# Antibody side chains at a DUF3253 surface

The site on this DUF3253 domain-containing protein from Camelimonas mixes acidic side chains with prolines and aromatic rings, mostly in loops. An antibody Fv must cover the nonpolar patches without stripping water from charges it cannot partner. All structures and outcomes here are predictions from a structural model, plausible but unverified by experiment.

Target: MQRRRGVGVHLGLEEAARALLRAAGEGELVDPAVIARAVGGEKPEGWGPLMQPLRLALVKLAHDGSVIIYRKGTPADPDTFRGLYKVGRGPNFDVWEI

Starting Fv: VH: EVKLLESGGGLVQPGGSQKLSCAASGFTFSNTRMSWVRQAPGKGLEWIGEILTDSGKTNYTPSLKDKFIISRDNAKNTLYLQMSKVRSEDTALYYCARIKGDTMDYWGQGTTLTVSS VL: DIVMTQAAFSNPVTLGTSASISCRSSKSVTHIGGVNFLYWYLQKPGQSPQLLIYQMPIRFSGVPDRFSSSGSGTDFTLRISRVEAEDVGVYYCAQLSKGKFTFGGGTKLEIK

Backbone model:
């Protein structure tokens, strides 16, 4: 199993999601696996276990309007969606800073 | 079924304070954003602001930012709107609405605040 | 701030015919993933507003398919085919940008 480490600092899943959505730009959708790899590394053993905690973090962000969860190109209900999804910036992206 | 019921309106003197309540049921209140909207007599809808699931984070229409305080009590499934230094222009029907994702999908019946002149 | 503009009145319509209600924004409405963050509400006489269209053009649950919306950028239209007596009321467009909702002034639909 491979872990991603900085010098005593670990980039959180919520912070990584925001950073990658910011880098992708307004109107762009990001595969959650890309976010998971940014934290857990390129090997599936590193990022795979992060997919469920990431989903929970993204649902929290969707509830505050910071992101939108998309299924098949259409916004999905964060409380009930199932299956593969992507995430995009929501209307409150950066509103809830600190 | 989603239900929202506002209360706490009535007659208030200019310069006074008032606190409105919105009782919620039929959904998990604690994980749902909530908002307030008002409608002056014969006028259109004006969005006041919103509160996140965490009781400390709010967002307001800029021109109303210093007049209103939105708060919530998740244990009581209740949303609040505190008003201070009310003026005749604050006379309105006040609605609460829940925000699911990015949408105000269900609204209460409203409670009327009347500021005497 | 984004200003949403609607005419205060539509032309009175005959029951069973179509009506159109226009909404214009002072800046482009937020558009993400093929979806406009533009909304339509109906306020029937003496009632609170009810959601018709969200993330234009998506109809809210339970809204008849005779309600539809189209447009992009700054110009949007709500279309009501086969107008019924229960459609009487004031129609508001709204947009969401930077965490803030902004409503149009409302358009009253009247039946001849």

Numbering is sequential along each chain. Binder residues are marked VH or VL, and all others belong to the target. The starting Fv, which the model cannot place with confidence, is the first running best.

## VH T58V

Predicted binding is essentially unchanged. The swap replaces a CDR-H2 hydroxyl with a methyl group, but the Fv still has no reliable pose, and the start is retained.

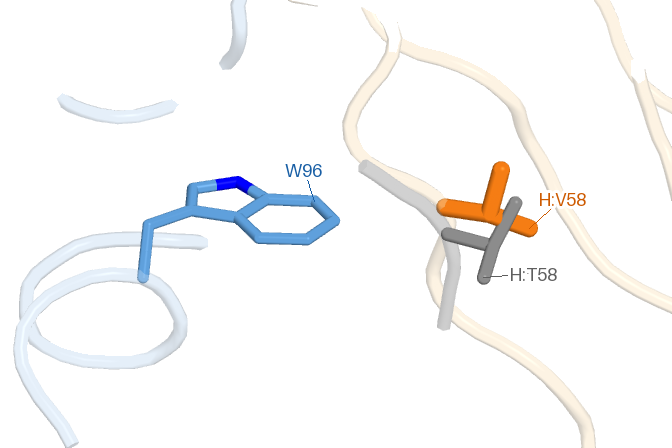
VH T58V near Trp96, with the old side chain gray, the new one orange and the target blue. These views use one predicted model apiece and draw its polar contacts as dashes; the text goes by what most predictions agree on, which may be fewer bonds.

## VH N59F + VL K98F

The predicted effect is negative. Phenylalanines replace a CDR-H2 amide and a CDR-L3 charge, but with neither design convincingly docked, contacts cannot explain the decline.

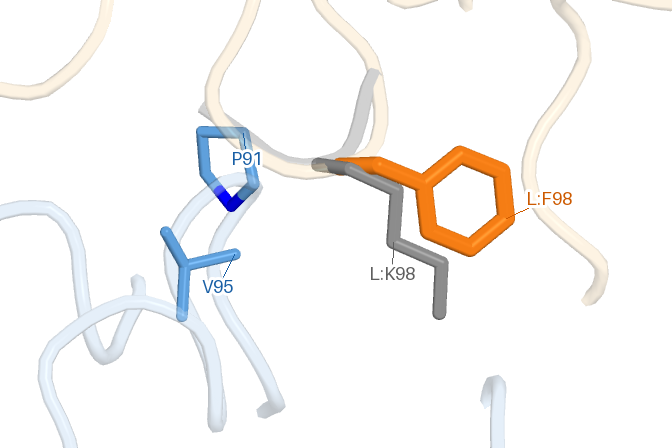
VL K98F with target Pro91 and Val95.

## VH T58F + VL K98R + VL G99N

This mutant is less likely to bind, by the model. It enlarges one CDR-H2 residue and two in CDR-L3, and its placement remains uncertain, leaving the cause unknown.

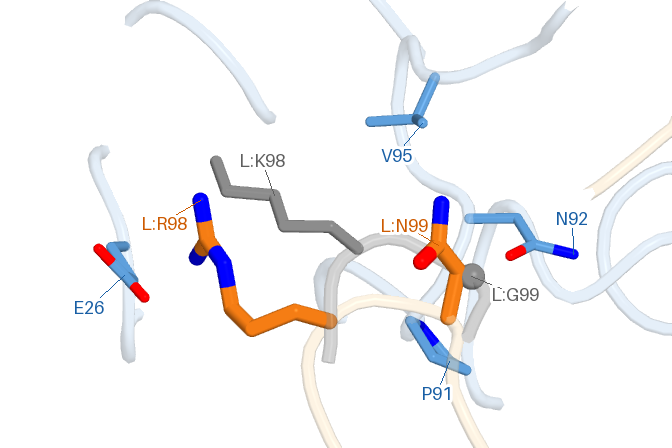
VL K98R + VL G99N with target Glu26, Pro91, Asn92 and Val95.

## VH N31T + VH L52N

The predicted effect is positive, and the mutant becomes the running best. A defined pose appears, with VH Thr31 in CDR-H1 grazing His63 and VH Asn52 in CDR-H2 lying against Trp96. A small amide may suit this partly polar spot better than leucine, although neither swap is tested alone.

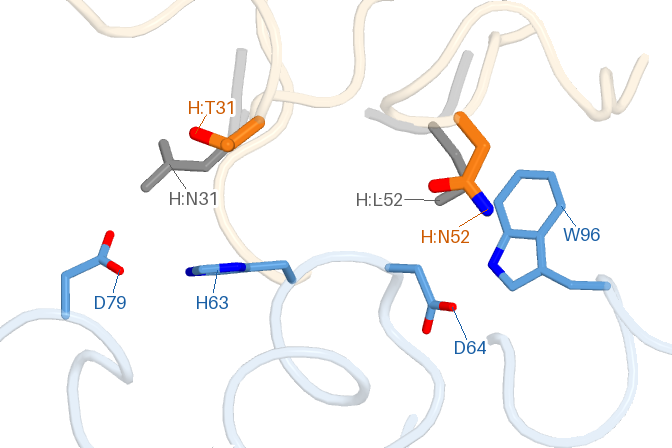
VH N31T + VH L52N with target His63, Asp64, Asp79 and Trp96.

## VH G101F

Predicted binding is much stronger, and the swap is carried forward. The CDR-H3 glycine only brushes Ala62 and Gly65, whereas phenylalanine rests on Pro75, Ala76 and Pro78. Covering this nonpolar stretch of loop probably accounts for the gain. Nearby, VL Ile32 picks up Ile68, while VL Val35 loses its packing against Pro75.

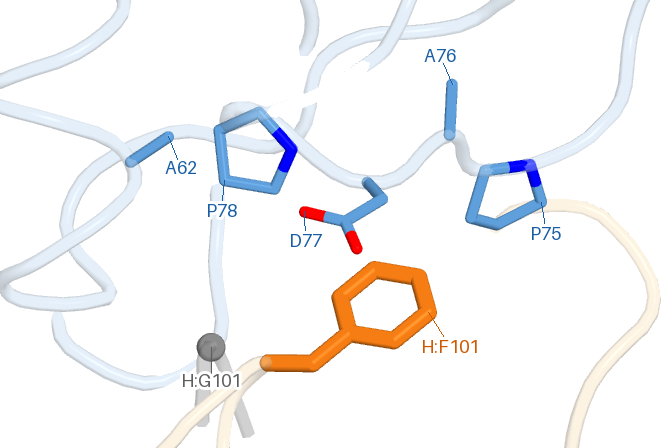
VH G101F with target Ala62, Pro75, Ala76, Asp77 and Pro78.

## VH D102E

The mutant is expected to be a weaker binder. Glutamate in CDR-H3 contacts Pro91 just as aspartate does, but VL Ile32 leaves Ile68. VH Lys57 gains packing on Ile98 and VH Lys65 a salt bridge with Glu97. With the charge conserved, the extra length may be shifting the Fv unfavorably.

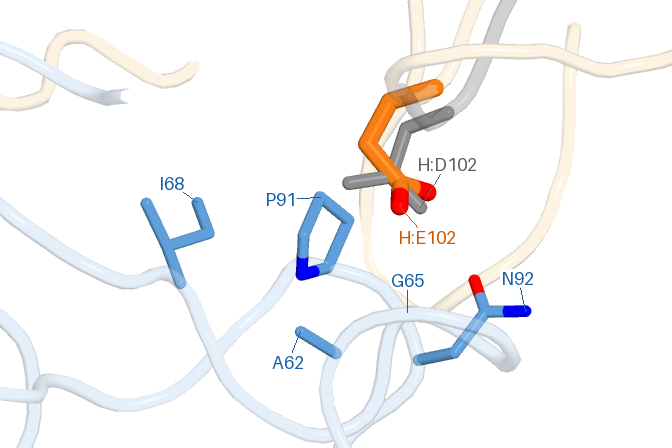
VH D102E with target Gly65, Ile68, Pro91 and Asn92.

## VH D102M

Here too, predicted binding is weaker. Methionine keeps Pro91 and reaches Gly65 and Ile68, while new polar contacts form elsewhere with Asp64, Tyr70 and Glu97. However, VH Lys100 loses its salt bridge with Asp79, and VH Phe101 slips off Pro75. Both longer side chains appear to disturb neighboring contacts, so VH Asp102 stays.

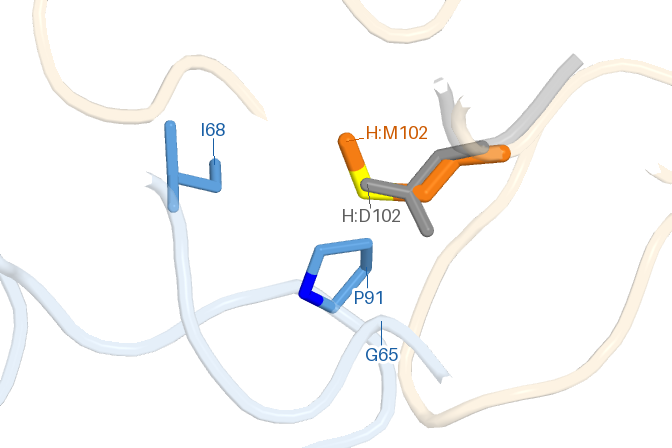
VH D102M with target Gly65, Ile68 and Pro91.

## VH R33Y + VL G33D

The predicted effect is strongly negative, and no dependable pose survives. In the running best, VH Arg33 of CDR-H1 hydrogen-bonds to the His63 backbone and lies against Asp64 and Trp96. VL Gly33 of CDR-L1 only skims Tyr70, Gly73 and Pro75. Losing a positive hydrogen-bond donor and adding an acid could each hurt at this acidic site.

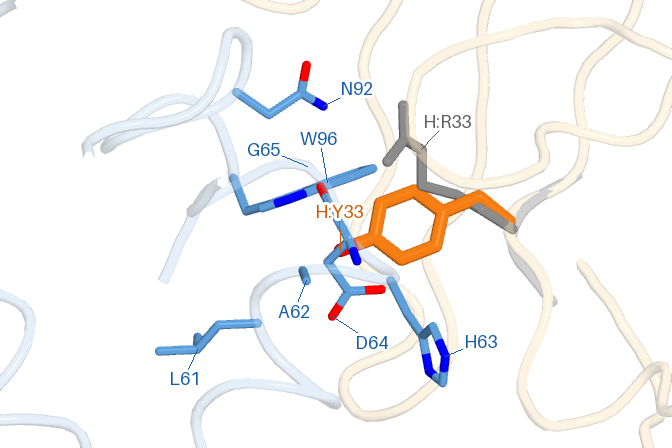
VH R33Y, laid onto the earlier design's pose, with target His63, Asp64, Asn92 and Trp96.

## VH T58N

The predicted effect is neutral, and the swap is not kept. Threonine lightly touches Trp96 and Glu97, and asparagine only Trp96. VH Thr53 gains hydrogen bonds and packing with Asp64, without net benefit. Together with the valine result, this suggests that VH position 58 is peripheral.

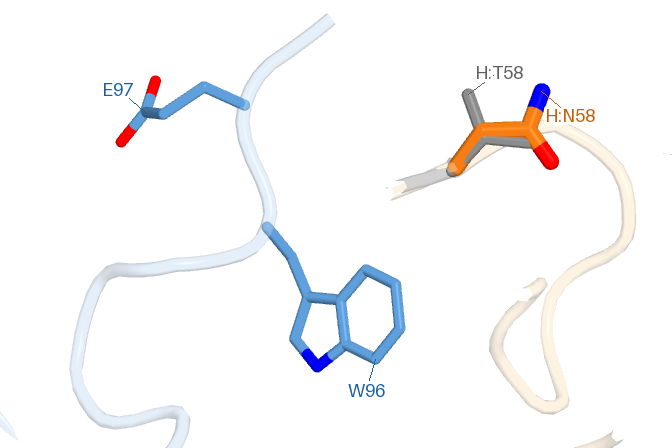
VH T58N with target Trp96 and Glu97.

## VH R33M + VH F101Y + VL L96P

By the model, this mutant is far less likely to bind, and its pose becomes uncertain. Methionine cannot reproduce the hydrogen bond from VH Arg33 to His63. Tyrosine adds a hydroxyl to the ring that covers Pro75, Ala76 and Pro78, and proline replaces the CDR-L3 leucine that meets Pro91. Both mutants lacking VH Arg33 fare badly, which suggests an anchoring role, though other swaps accompany each.

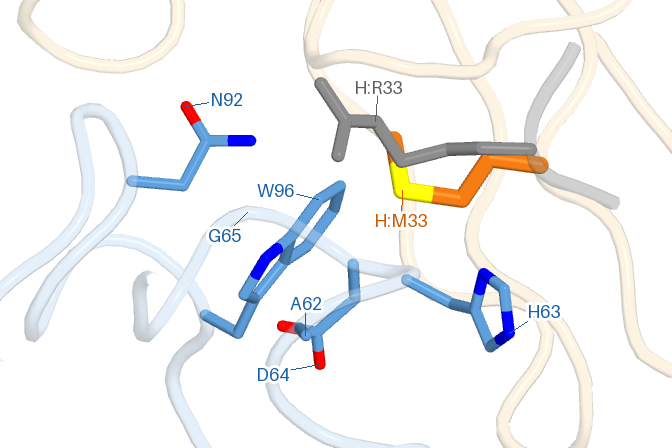
VH R33M with target His63, Asp64, Asn92 and Trp96.

## VL G33R + VL V35T + VL F37Y

This mutant is expected to be a stronger binder and becomes the running best. Where glycine made only glancing contact, VL Arg33 hydrogen-bonds to the Gly27 backbone and packs against Gly27, Leu29 and Tyr70. VL Thr35 grazes Pro75 as valine did, and VL Tyr37 keeps Pro91 but gives up Ile68. VL Ile32 gains Pro91, while VL Gly99 loses its backbone hydrogen bond to that proline. The arginine's reach is a plausible source of the gain, but the three CDR-L1 swaps are not separated.

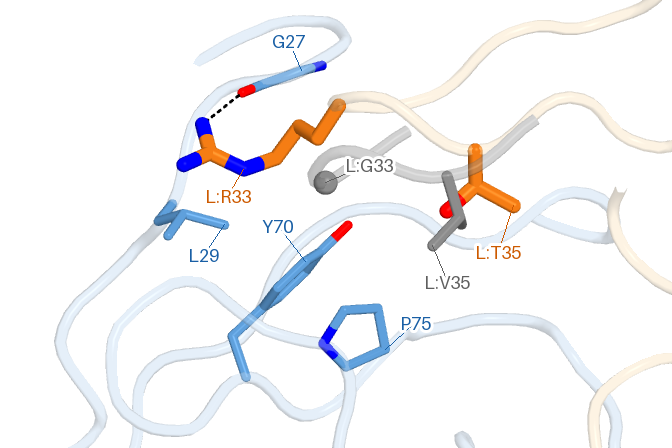
VL G33R + VL V35T with target Gly27, Leu29, Tyr70 and Pro75.

## VH D102P + VL G99R

Predicted binding is much weaker, and the model no longer settles on a pose. Before the swaps, VH Asp102 packs against Pro91, and VL Gly99 lightly touches Pro91, Asn92 and Val95. Proline may distort CDR-H3, arginine may crowd this target loop, or both.

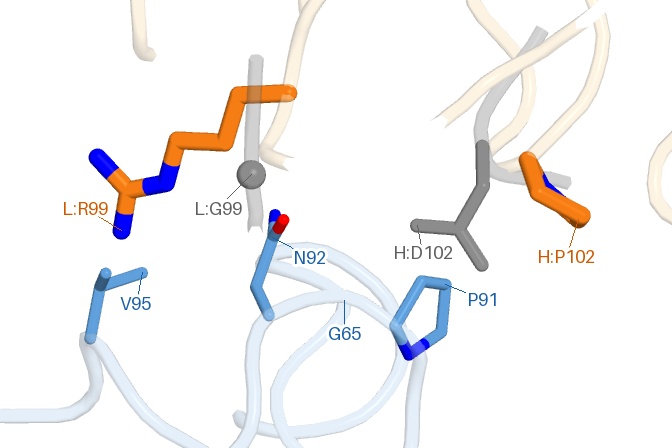
VH D102P + VL G99R with target Gly65, Pro91, Asn92 and Val95.

## VH F101M

The predicted effect is positive, and methionine is carried forward. In the running best, phenylalanine now sits on Ala76, Asp77 and Pro78, whereas methionine covers Pro75, Ala76 and Asp77. A flexible nonpolar chain may follow this loop better than a rigid ring. The backbone hydrogen bond between VL Gly99 and Pro91 is also present again.

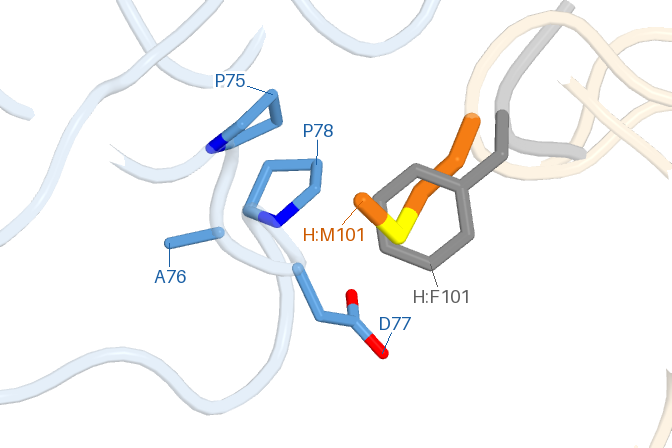
VH F101M with target Pro75, Ala76, Asp77 and Pro78.

## VH N52R + VH G56Y + VL G99L

The mutant is less likely to bind, by the model. VH Arg52 keeps the asparagine's packing on Asp64 and Trp96 and adds a salt bridge with Asp64. VH Tyr56, like glycine, finds no lasting partner. VL Leu99 trades the Pro91 backbone hydrogen bond for one to Asn92 and packs against Asn92, Val95 and Trp96.

Despite further VL packing on Gly90 and Val95, hydrogen bonds are lost from VH Glu50 to Asn92 and from VH Thr53 to Asp64. The added bulk may displace polar pairings worth more than the new contacts.

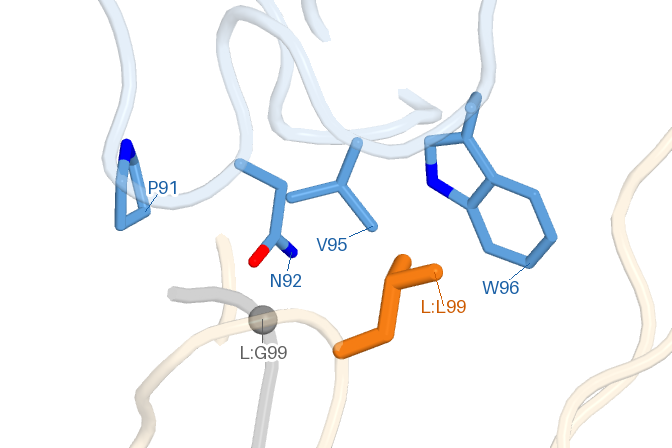
VL G99L with target Pro91, Asn92, Val95 and Trp96.

## VH N52D + VH M101Q + VL L96G

Predicted binding is weaker. VH Asp52 retains the asparagine's packing but brings a like charge close to Asp64. VH Gln101 keeps only Asp77, abandoning Pro75 and Ala76, and VL Gly96 scarcely reaches Pro91, which leucine covered. VL Ile32 moves from Ile68 to Glu26, and new contacts form with Asp64 and the Arg89 backbone. Repulsion and lost nonpolar packing could both contribute.

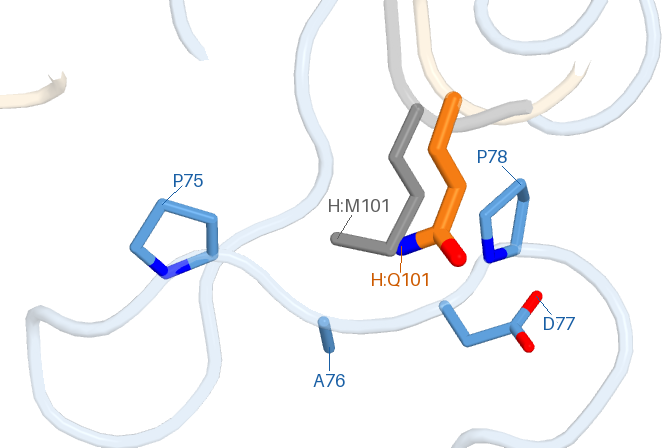
VH M101Q with target Pro75, Ala76, Asp77 and Pro78.

## The resulting Fv and its interface

The best design overall carries VH N31T + VH L52N + VH G101M + VL G33R + VL V35T + VL F37Y. It has a confidently modelled interface and is expected to be a far stronger binder than the start.

Final Fv: VH: EVKLLESGGGLVQPGGSQKLSCAASGFTFSTTRMSWVRQAPGKGLEWIGEINTDSGKTNYTPSLKDKFIISRDNAKNTLYLQMSKVRSEDTALYYCARIKMDTMDYWGQGTTLTVSS VL: DIVMTQAAFSNPVTLGTSASISCRSSKSVTHIRGTNYLYWYLQKPGQSPQLLIYQMPIRFSGVPDRFSSSGSGTDFTLRISRVEAEDVGVYYCAQLSKGKFTFGGGTKLEIK

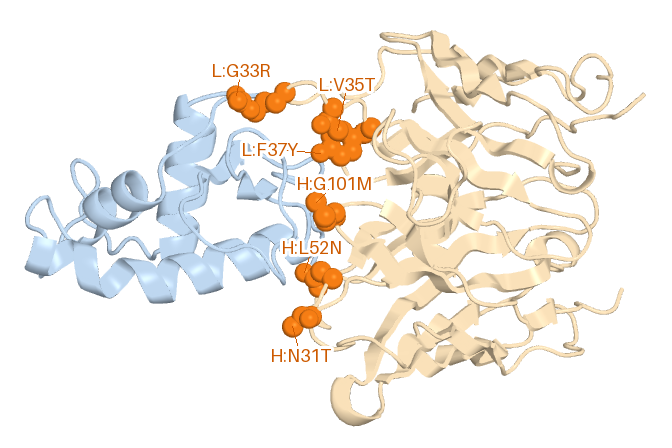
The final complex, with the target pale blue, the binder pale orange and side chains that differ from the start as orange spheres.

The predictions most clearly favor a sizeable nonpolar side chain at VH 101, preferably methionine, over Pro75 and Ala76. Beside it, VH Lys100 pairs with Asp77 and Asp79. Target Pro91 is enclosed by VL Ile32, VL Tyr37, VL Leu96 and a short VH Asp102, with VL Gly99 bonding to its backbone. The long VL Arg33 extends the interface to Gly27, Leu29 and Tyr70.

Around His63 and Asp64, the model favors hydrogen-bond donors, VH Arg33 and VH Thr53, alongside compact, neutral VH Thr31 and VH Asn52. VH Glu50 bonds to Asn92 and joins VH Lys57 and VH Asn59 against Trp96.

The predictions argue against lengthening VH 102. Less certainly, since these swaps come only in combinations, they disfavor replacing VH Arg33, charging VH 52, enlarging VL 99, or removing nonpolar bulk from VL 96. Extra contacts offer little predicted benefit when they displace established ones.